Scientist: The target is the stress responsive A/B barrel domain from Paracoccus: MLRHIVMFNLKDGVARDDPRVDKAVRMIAALPDQIDSVVEAELGWDTSRKPHSLDYATLWKFHDAEGLARYSAHPAHLAVLEATRDIFDAKIADYLLTE

The starting nanobody, numbered sequentially along its chain, is: QVQLVESGGGLVQAGGSLRLSCTASGYDFSKLTMAWYRQAPGKERELVAAIFTDGATDYADSVKGRFTISRDNTKNTVSLQMDSLKPEDTAVYYCNAVLVEYWDTDVDQFWGQGTQVTVSS

In silico complex, binder last:
């Protein structure tokens, strides 16, 4: 099993209530239904609002690196990359699970 | 760099068929996710069909049941069989290749020059 974590910050000048943000988050939330290599997904806005907090967190699970590669190359995910590039900065972590 | 060359476009009457082909070079084809996109005048480019490295496929709703994507890794080709063509399928069709490495989340995309498909009523 492979864990894929993407943490987002809103770019400078982008408000939380920007319609582009709502659209992008809805597109991200739809990915598990569109991409069959996604085993699990968990998504959420930060509630702590501390100085070191990120804004939006996504947690994904795949069977293996091939499943992650298919997700990454999937047209629905490519559309998410397009929708997010002007509104979010992203940081990513990937690691193997013992399963 | 991955290079993509499309062929098979042309003029066809509604209800007819065309087969598009795209040949890839410059990388191990078996590692490329291949897709067809189309762009009609005044519209944004949209996905038509994708075929992944494991052979799984995905189709736009507007073409399901009419179009079939396939790949031949021995000839480095991806094909799109387009049946029951409609005037609204008229567009420039682009071959697309996507490269994702095992531990790399960067996605490289490569595009062909496009081939025109015109469906007359």
């Amino acid at each position: 099993m492979l864990r894929h974590i993407v943490m987002f910050n809103l770019k400078d000048g982008v408000a939380r209530d920007d319609p582009r943000v709502d659209k992008a988050v809805r597109m991200i939330a739809a990915l598990p239904d569109q991409i069959d290599s996604v085993v699990e997904a968990e998504l959420g806005w930060d509630t702590s609002r501390k100085p070191h907090s990120l804004d939006y967190a996504t947690l994904w699970k795949f069977h293996d690196a091939e499943g992650l590669a298919r997700y990454s190359a999937h047209p629905a995910h490519l559309a998410v990359l397009e929708a997010t590039r002007d509104i979010f900065d992203a940081k990513i972590a990937d690691y193997l699970l013992t399963e | 760099q991955v290079q993509l060359v499309e062929s098979g476009g042309g003029l066809v009457q509604a209800g007819g068929s065309l087969r598009l082909s795209c040949t890839a070079s410059g990388y191990d084809f078996s590692k490329l996710t291949m897709a067809w996109y189309r762009q009609a005048p005044g519209k944004e480019r949209e996905l038509v069909a994708a075929i992944f490295t494991d052979g799984a496929t995905d189709y736009a709703d507007s073409v399901k049941g009419r179009f079939t994507i396939s790949r031949d890794n021995t000839k480095n080709t991806v094909s799109l069989q387009m049946d029951s063509l409609k005037p609204e399928d008229t567009a420039v069709y682009y071959c697309n290749a996507v490269l994702v490495e095992y531990w790399d989340t960067d996605v490289d995309q490569f595009w062909g020059q496009g081939t025109q498909v015109t469906v007359s009523s």

Colleague: Every structure and outcome here is computed, with predictions rather than assays deciding how variants compare.

Scientist: What do F52S and D58T do together in the binder's CDR2?

Colleague: They are expected to reduce affinity, so the parent sequence stays. In the parent, F52 rests against target R70, H74 and P75, while D58 hydrogen-bonds to H74. The variant cannot be placed reliably. Shorter side chains may leave that patch uncovered, but neither substitution can be blamed alone.

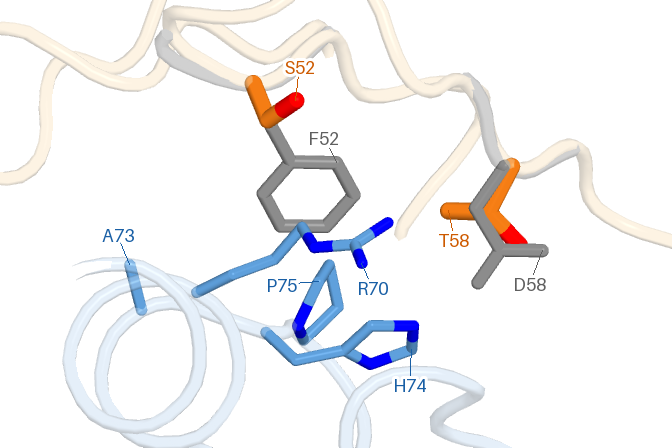
F52S and D58T are overlaid on the parent's pose near target R70, A73, H74 and P75, with old side chains gray, new ones orange and target residues blue. Throughout, dashed lines are the polar contacts of just the one model drawn; the discussion ignores those that don't recur across predictions.

Scientist: What about D54G in CDR2 with T105Q in CDR3?

Colleague: The variant ranks about the same and is not kept. D54 forms a salt bridge with target R70, whereas glycine only grazes target E66. Glutamine lies against target I92, as threonine does. The salt bridge therefore seems dispensable here, unless the glutamine compensates for it.

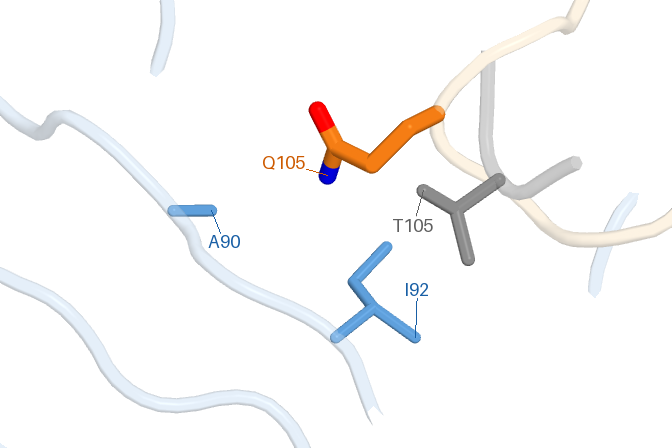
T105Q is shown beside target A90 and I92, with the parent overlaid on the variant's pose.

Scientist: And V100T in CDR3?

Colleague: Predicted affinity hardly changes, and valine stays. It touches A69, S72 and A73 on a target helix. Threonine, similar in shape but more polar, keeps S72 and A73, and losing A69 appears to cost little.

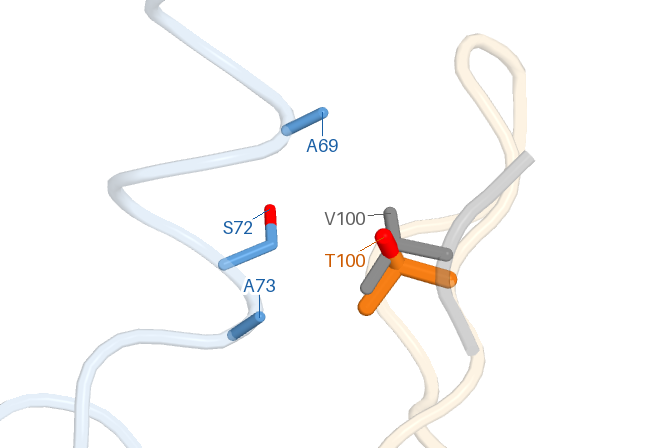
V100T is shown with target A69, S72 and A73.

Scientist: How does V98K, also in CDR3, fare?

Colleague: It is a predicted loss and is dropped. V98 sits against target A73, and the lysine variant has no dependable bound arrangement. A long, charged side chain probably suits this small nonpolar contact poorly.

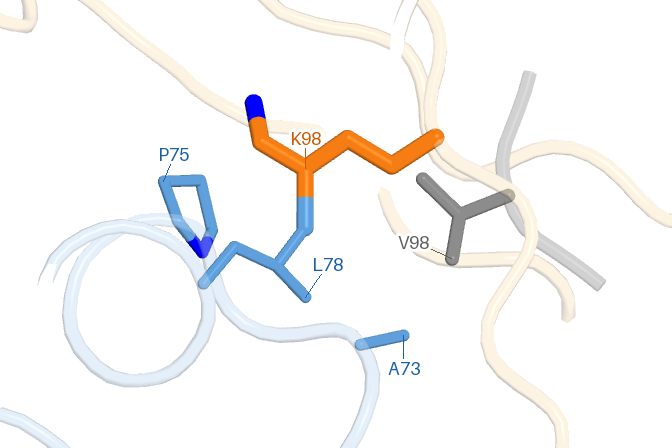
V98K is shown near target A73, P75 and L78.

Scientist: What happens with D54N and D58E in CDR2, plus V107H in CDR3?

Colleague: That variant comes out behind in the prediction, leaving the parent sequence in place. There, D54 pairs with target R70, D58 hydrogen-bonds to target H74, and V107 touches target S72. The new placement is too uncertain to show what replaces those contacts, and the substitutions' effects cannot be separated.

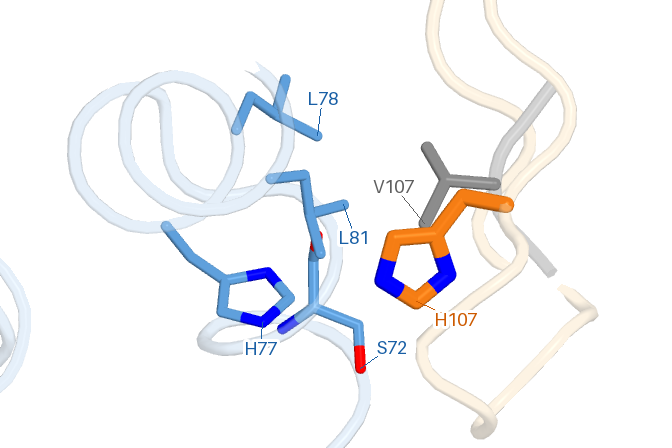
V107H is shown among target S72, H77, L78 and L81.

Scientist: What does T33D do in CDR1?

Colleague: It ranks level with the parent, so threonine remains. Both side chains lie against target A73. This position apparently tolerates a charge on a short side chain, without benefiting from it.

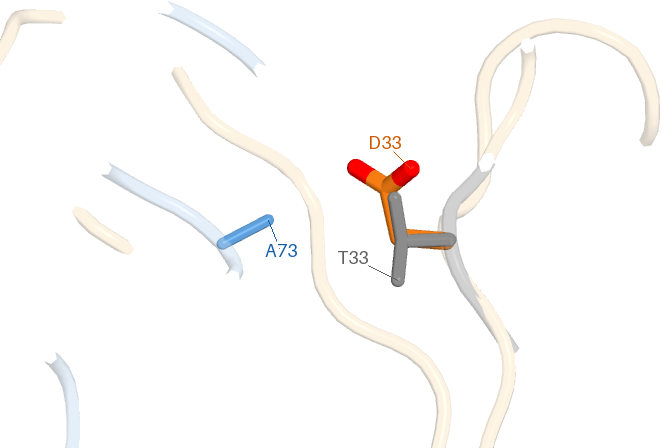
T33D is shown next to target A73.

Scientist: And F52L by itself in CDR2?

Colleague: The modelled interaction is about as strong as before, and phenylalanine stays. Leucine still meets target R70 and H74 but misses P75. Elsewhere, binder D58 loses its hydrogen bond to H74, T105 leaves target I92, and D54 nears the like-charged target D36. These contacts don't explain the even result, though it suggests an aromatic ring is not essential.

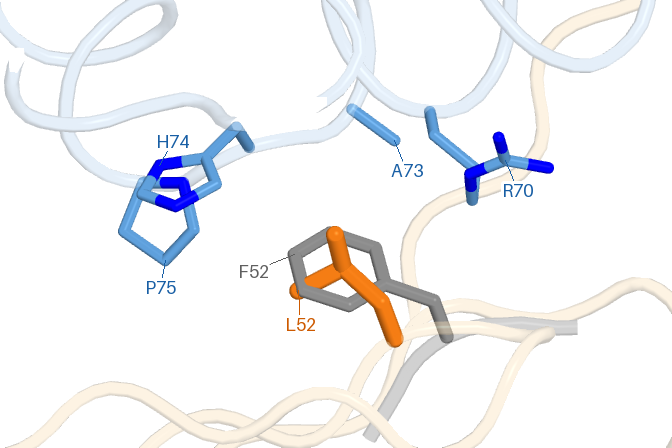
F52L is shown with target R70, A73, H74 and P75.

Scientist: How about A50L in CDR2 with W103P in CDR3?

Colleague: This is a predicted gain, and the variant becomes the parent sequence. Leucine offers more nonpolar surface to target P75, which alanine already touches. Proline gives up tryptophan's contacts with target L2 and D94 and makes no lasting ones of its own. Binder Q109 gains target L78, F52 trades target P75 for A73, and D58 loses its hydrogen bond to target H74. Fuller packing or a stiffer CDR3 could be responsible.

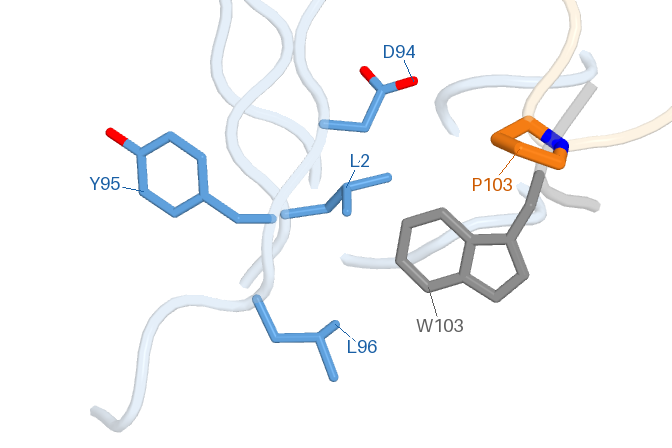
W103P is shown near target L2, D94, Y95 and L96.

Scientist: What do D54N in CDR2 and Y102N in CDR3 do to this parent?

Colleague: The modelled interaction gets weaker, so neither is kept. D54 lies near the negative target E66 but forms a salt bridge with target R70. Asparagine exchanges that bridge for packing and a hydrogen bond with E66. Y102 only brushes target D94, and N102 has no stable partner. Binder F52 also loses target A73 and H74. Since D54G was tolerated in an earlier variant, the missing bridge may not be the whole explanation.

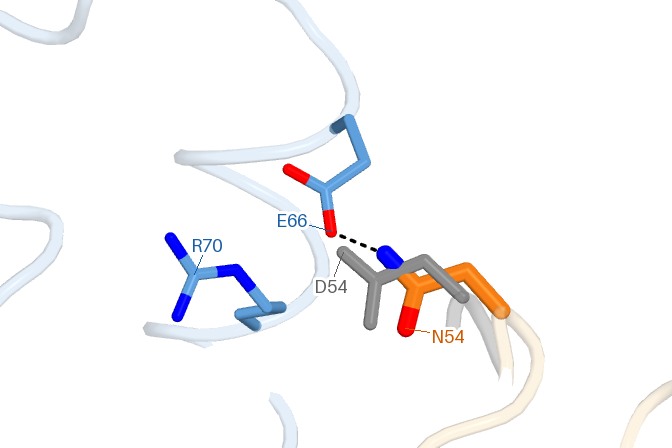
D54N is shown with target E66 and R70.

Scientist: What about F52Y and D58L in CDR2, together with D104G in CDR3?

Colleague: They are expected to enhance affinity, and all are carried forward. F52 touches target R70, A73 and H74, while tyrosine lies against R70 and hydrogen-bonds to its backbone. L58 settles against H74, which aspartate scarcely reaches. D104 has no consistent contact, but the backbone of G104 hydrogen-bonds to target S72, perhaps because glycine lets the loop bend closer. Any of these could contribute.

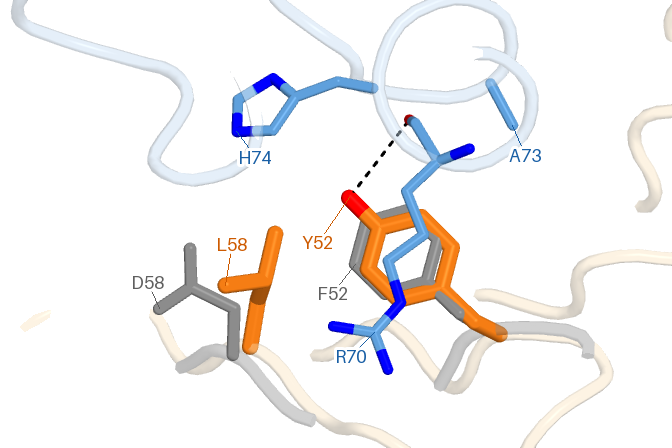
F52Y and D58L are shown beside target R70, A73 and H74.

Scientist: And A56I in CDR2 with V100I in CDR3?

Colleague: The pair comes out ahead in the prediction and joins the parent sequence. A56 just skims target R70, whereas isoleucine rests against it. In this parent V100 touches target S72 and A73, and isoleucine reaches A69 as well. The larger nonpolar side chains plausibly fill space along the helix, though their shares of the gain are unknown.

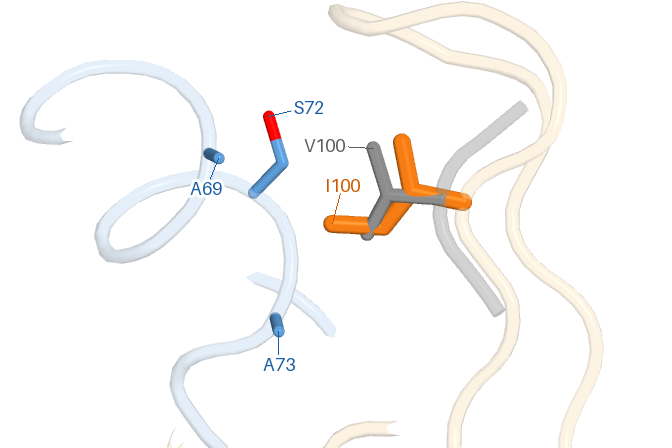
V100I is shown with target A69, S72 and A73.

Scientist: How does T33M fare in CDR1?

Colleague: It brings a large predicted loss, so threonine stays. T33 sits against target A73, and with methionine no trustworthy complex emerges. Given that aspartate was tolerated in the starting design, the likely problem is methionine's length in a tight space.

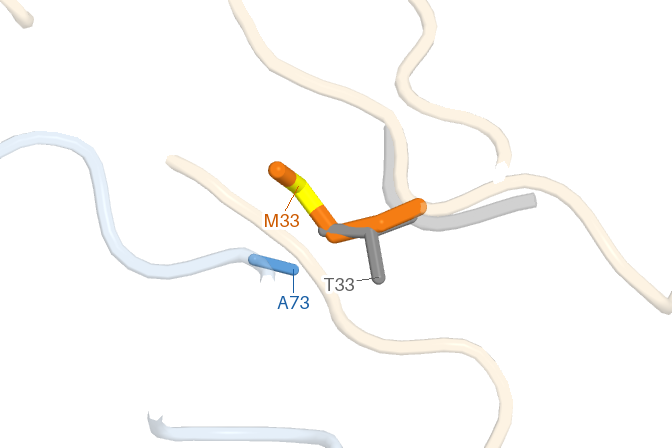
T33M is shown next to target A73.

Scientist: What does T105I do in CDR3?

Colleague: It ranks better and is adopted. Threonine touches I92 on a target strand, and isoleucine keeps that contact while adding target A90. The patch is nonpolar, so replacing a hydroxyl with more hydrocarbon probably suits it. That fits the lack of gain in the earlier variant carrying polar glutamine here.

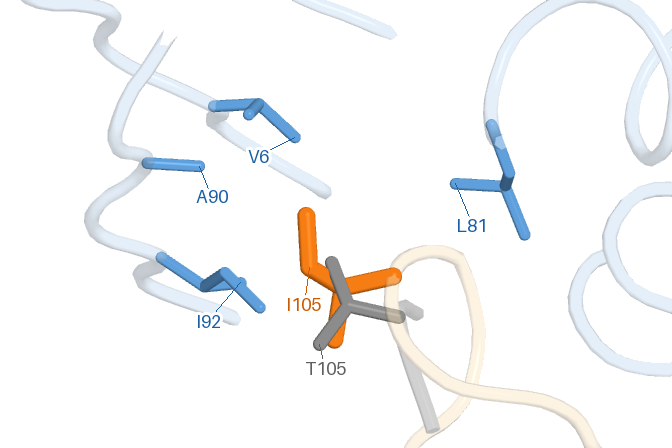
T105I is shown among target V6, L81, A90 and I92.

Scientist: And V107N in the same loop?

Colleague: It is expected to reduce affinity sharply, so valine is retained. V107 now lies against target L78 and L81. Asparagine still touches both and adds a hydrogen bond to the backbone of target S72. However, binder G104 loses a backbone hydrogen bond to target H77, and I100 trades target A69 for A73. Burying a polar amide against leucines, and disturbing the loop, probably costs more than the new bond returns.

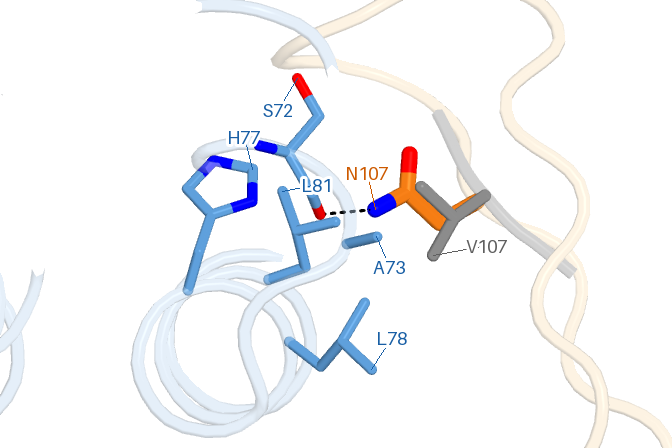
V107N is shown with target S72, A73, H77, L78 and L81.

Scientist: What about E101L, also in CDR3?

Colleague: The modelled interaction gets stronger, making this the parent sequence. Neither glutamate nor leucine holds a contact with the target, so the effect looks indirect. Binder I100 gains target A73, and I105 gains the target strand residues H4 and V6. The loop may settle differently, although the contacts don't show why.

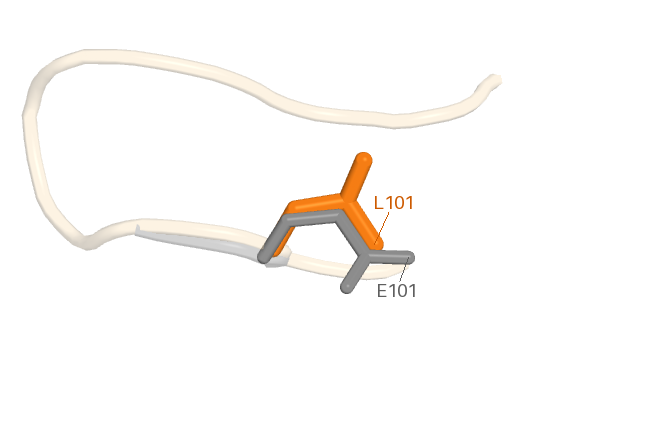
E101L is shown with no target residue close enough to draw.

Scientist: How do Y102V and D106Y in CDR3 compare with the parent?

Colleague: Expected affinity is essentially unchanged, and neither is adopted. Y102 leans on target I92, which valine hardly reaches. D106 grazes target L81, and tyrosine there finds no regular partner. Neither position seems to contribute much, unless their effects cancel.

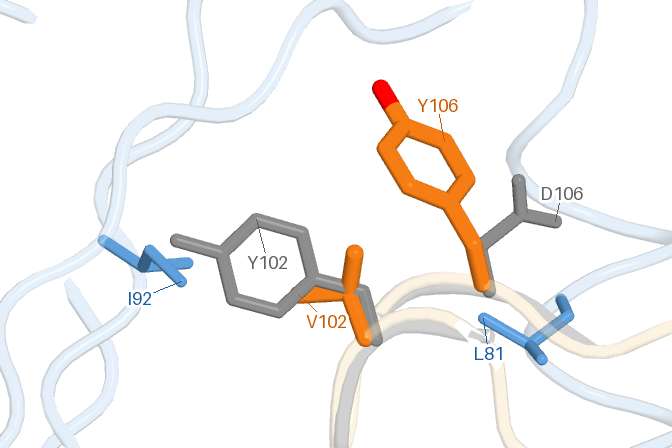
Y102V and D106Y are shown near target L81 and I92.

Scientist: Which design is best overall?

Colleague: The one carrying A50L, F52Y, A56I, D58L, V100I, E101L, W103P, D104G and T105I. It ranks far better than the start, and its interface is predicted with confidence. Its sequence is: QVQLVESGGGLVQAGGSLRLSCTASGYDFSKLTMAWYRQAPGKERELVALIYTDGITLYADSVKGRFTISRDNTKNTVSLQMDSLKPEDTAVYYCNAVLILYPGIDVDQFWGQGTQVTVSS

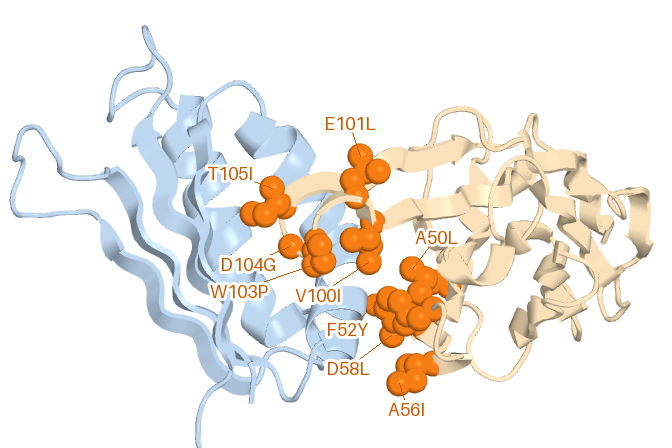
The whole final complex is shown with the target pale blue, the binder pale orange and side chains that differ from the start as orange spheres.

Scientist: So what does this target want from a binder?

Colleague: The predictions favor nonpolar coverage of the target's largely helical stretch from L68 to L81. Binder L47 and L50 cover P75, I56 meets R70, V98 and I100 gather around A73, and V107 lies against L78 and L81. They also favor a hydrophobic side chain at binder position 105, reaching target H4, V6 and I92, and leucine over glutamate at 101. Those are the improvements seen as single substitutions, while the others come in groups.

Hydrogen bonds accompany this packing, from binder Y52 to the backbone of target R70, and from the G104 backbone to target S72 and H77. Binder D54 keeps its salt bridge to R70, though its value is uncertain.

The predictions favor keeping binder position 33 short, and 98 and 107 compact and nonpolar. That means avoiding methionine at 33, lysine at 98 and asparagine at 107, even though the last adds a hydrogen bond, and not putting small polar residues at 52 and 58 together.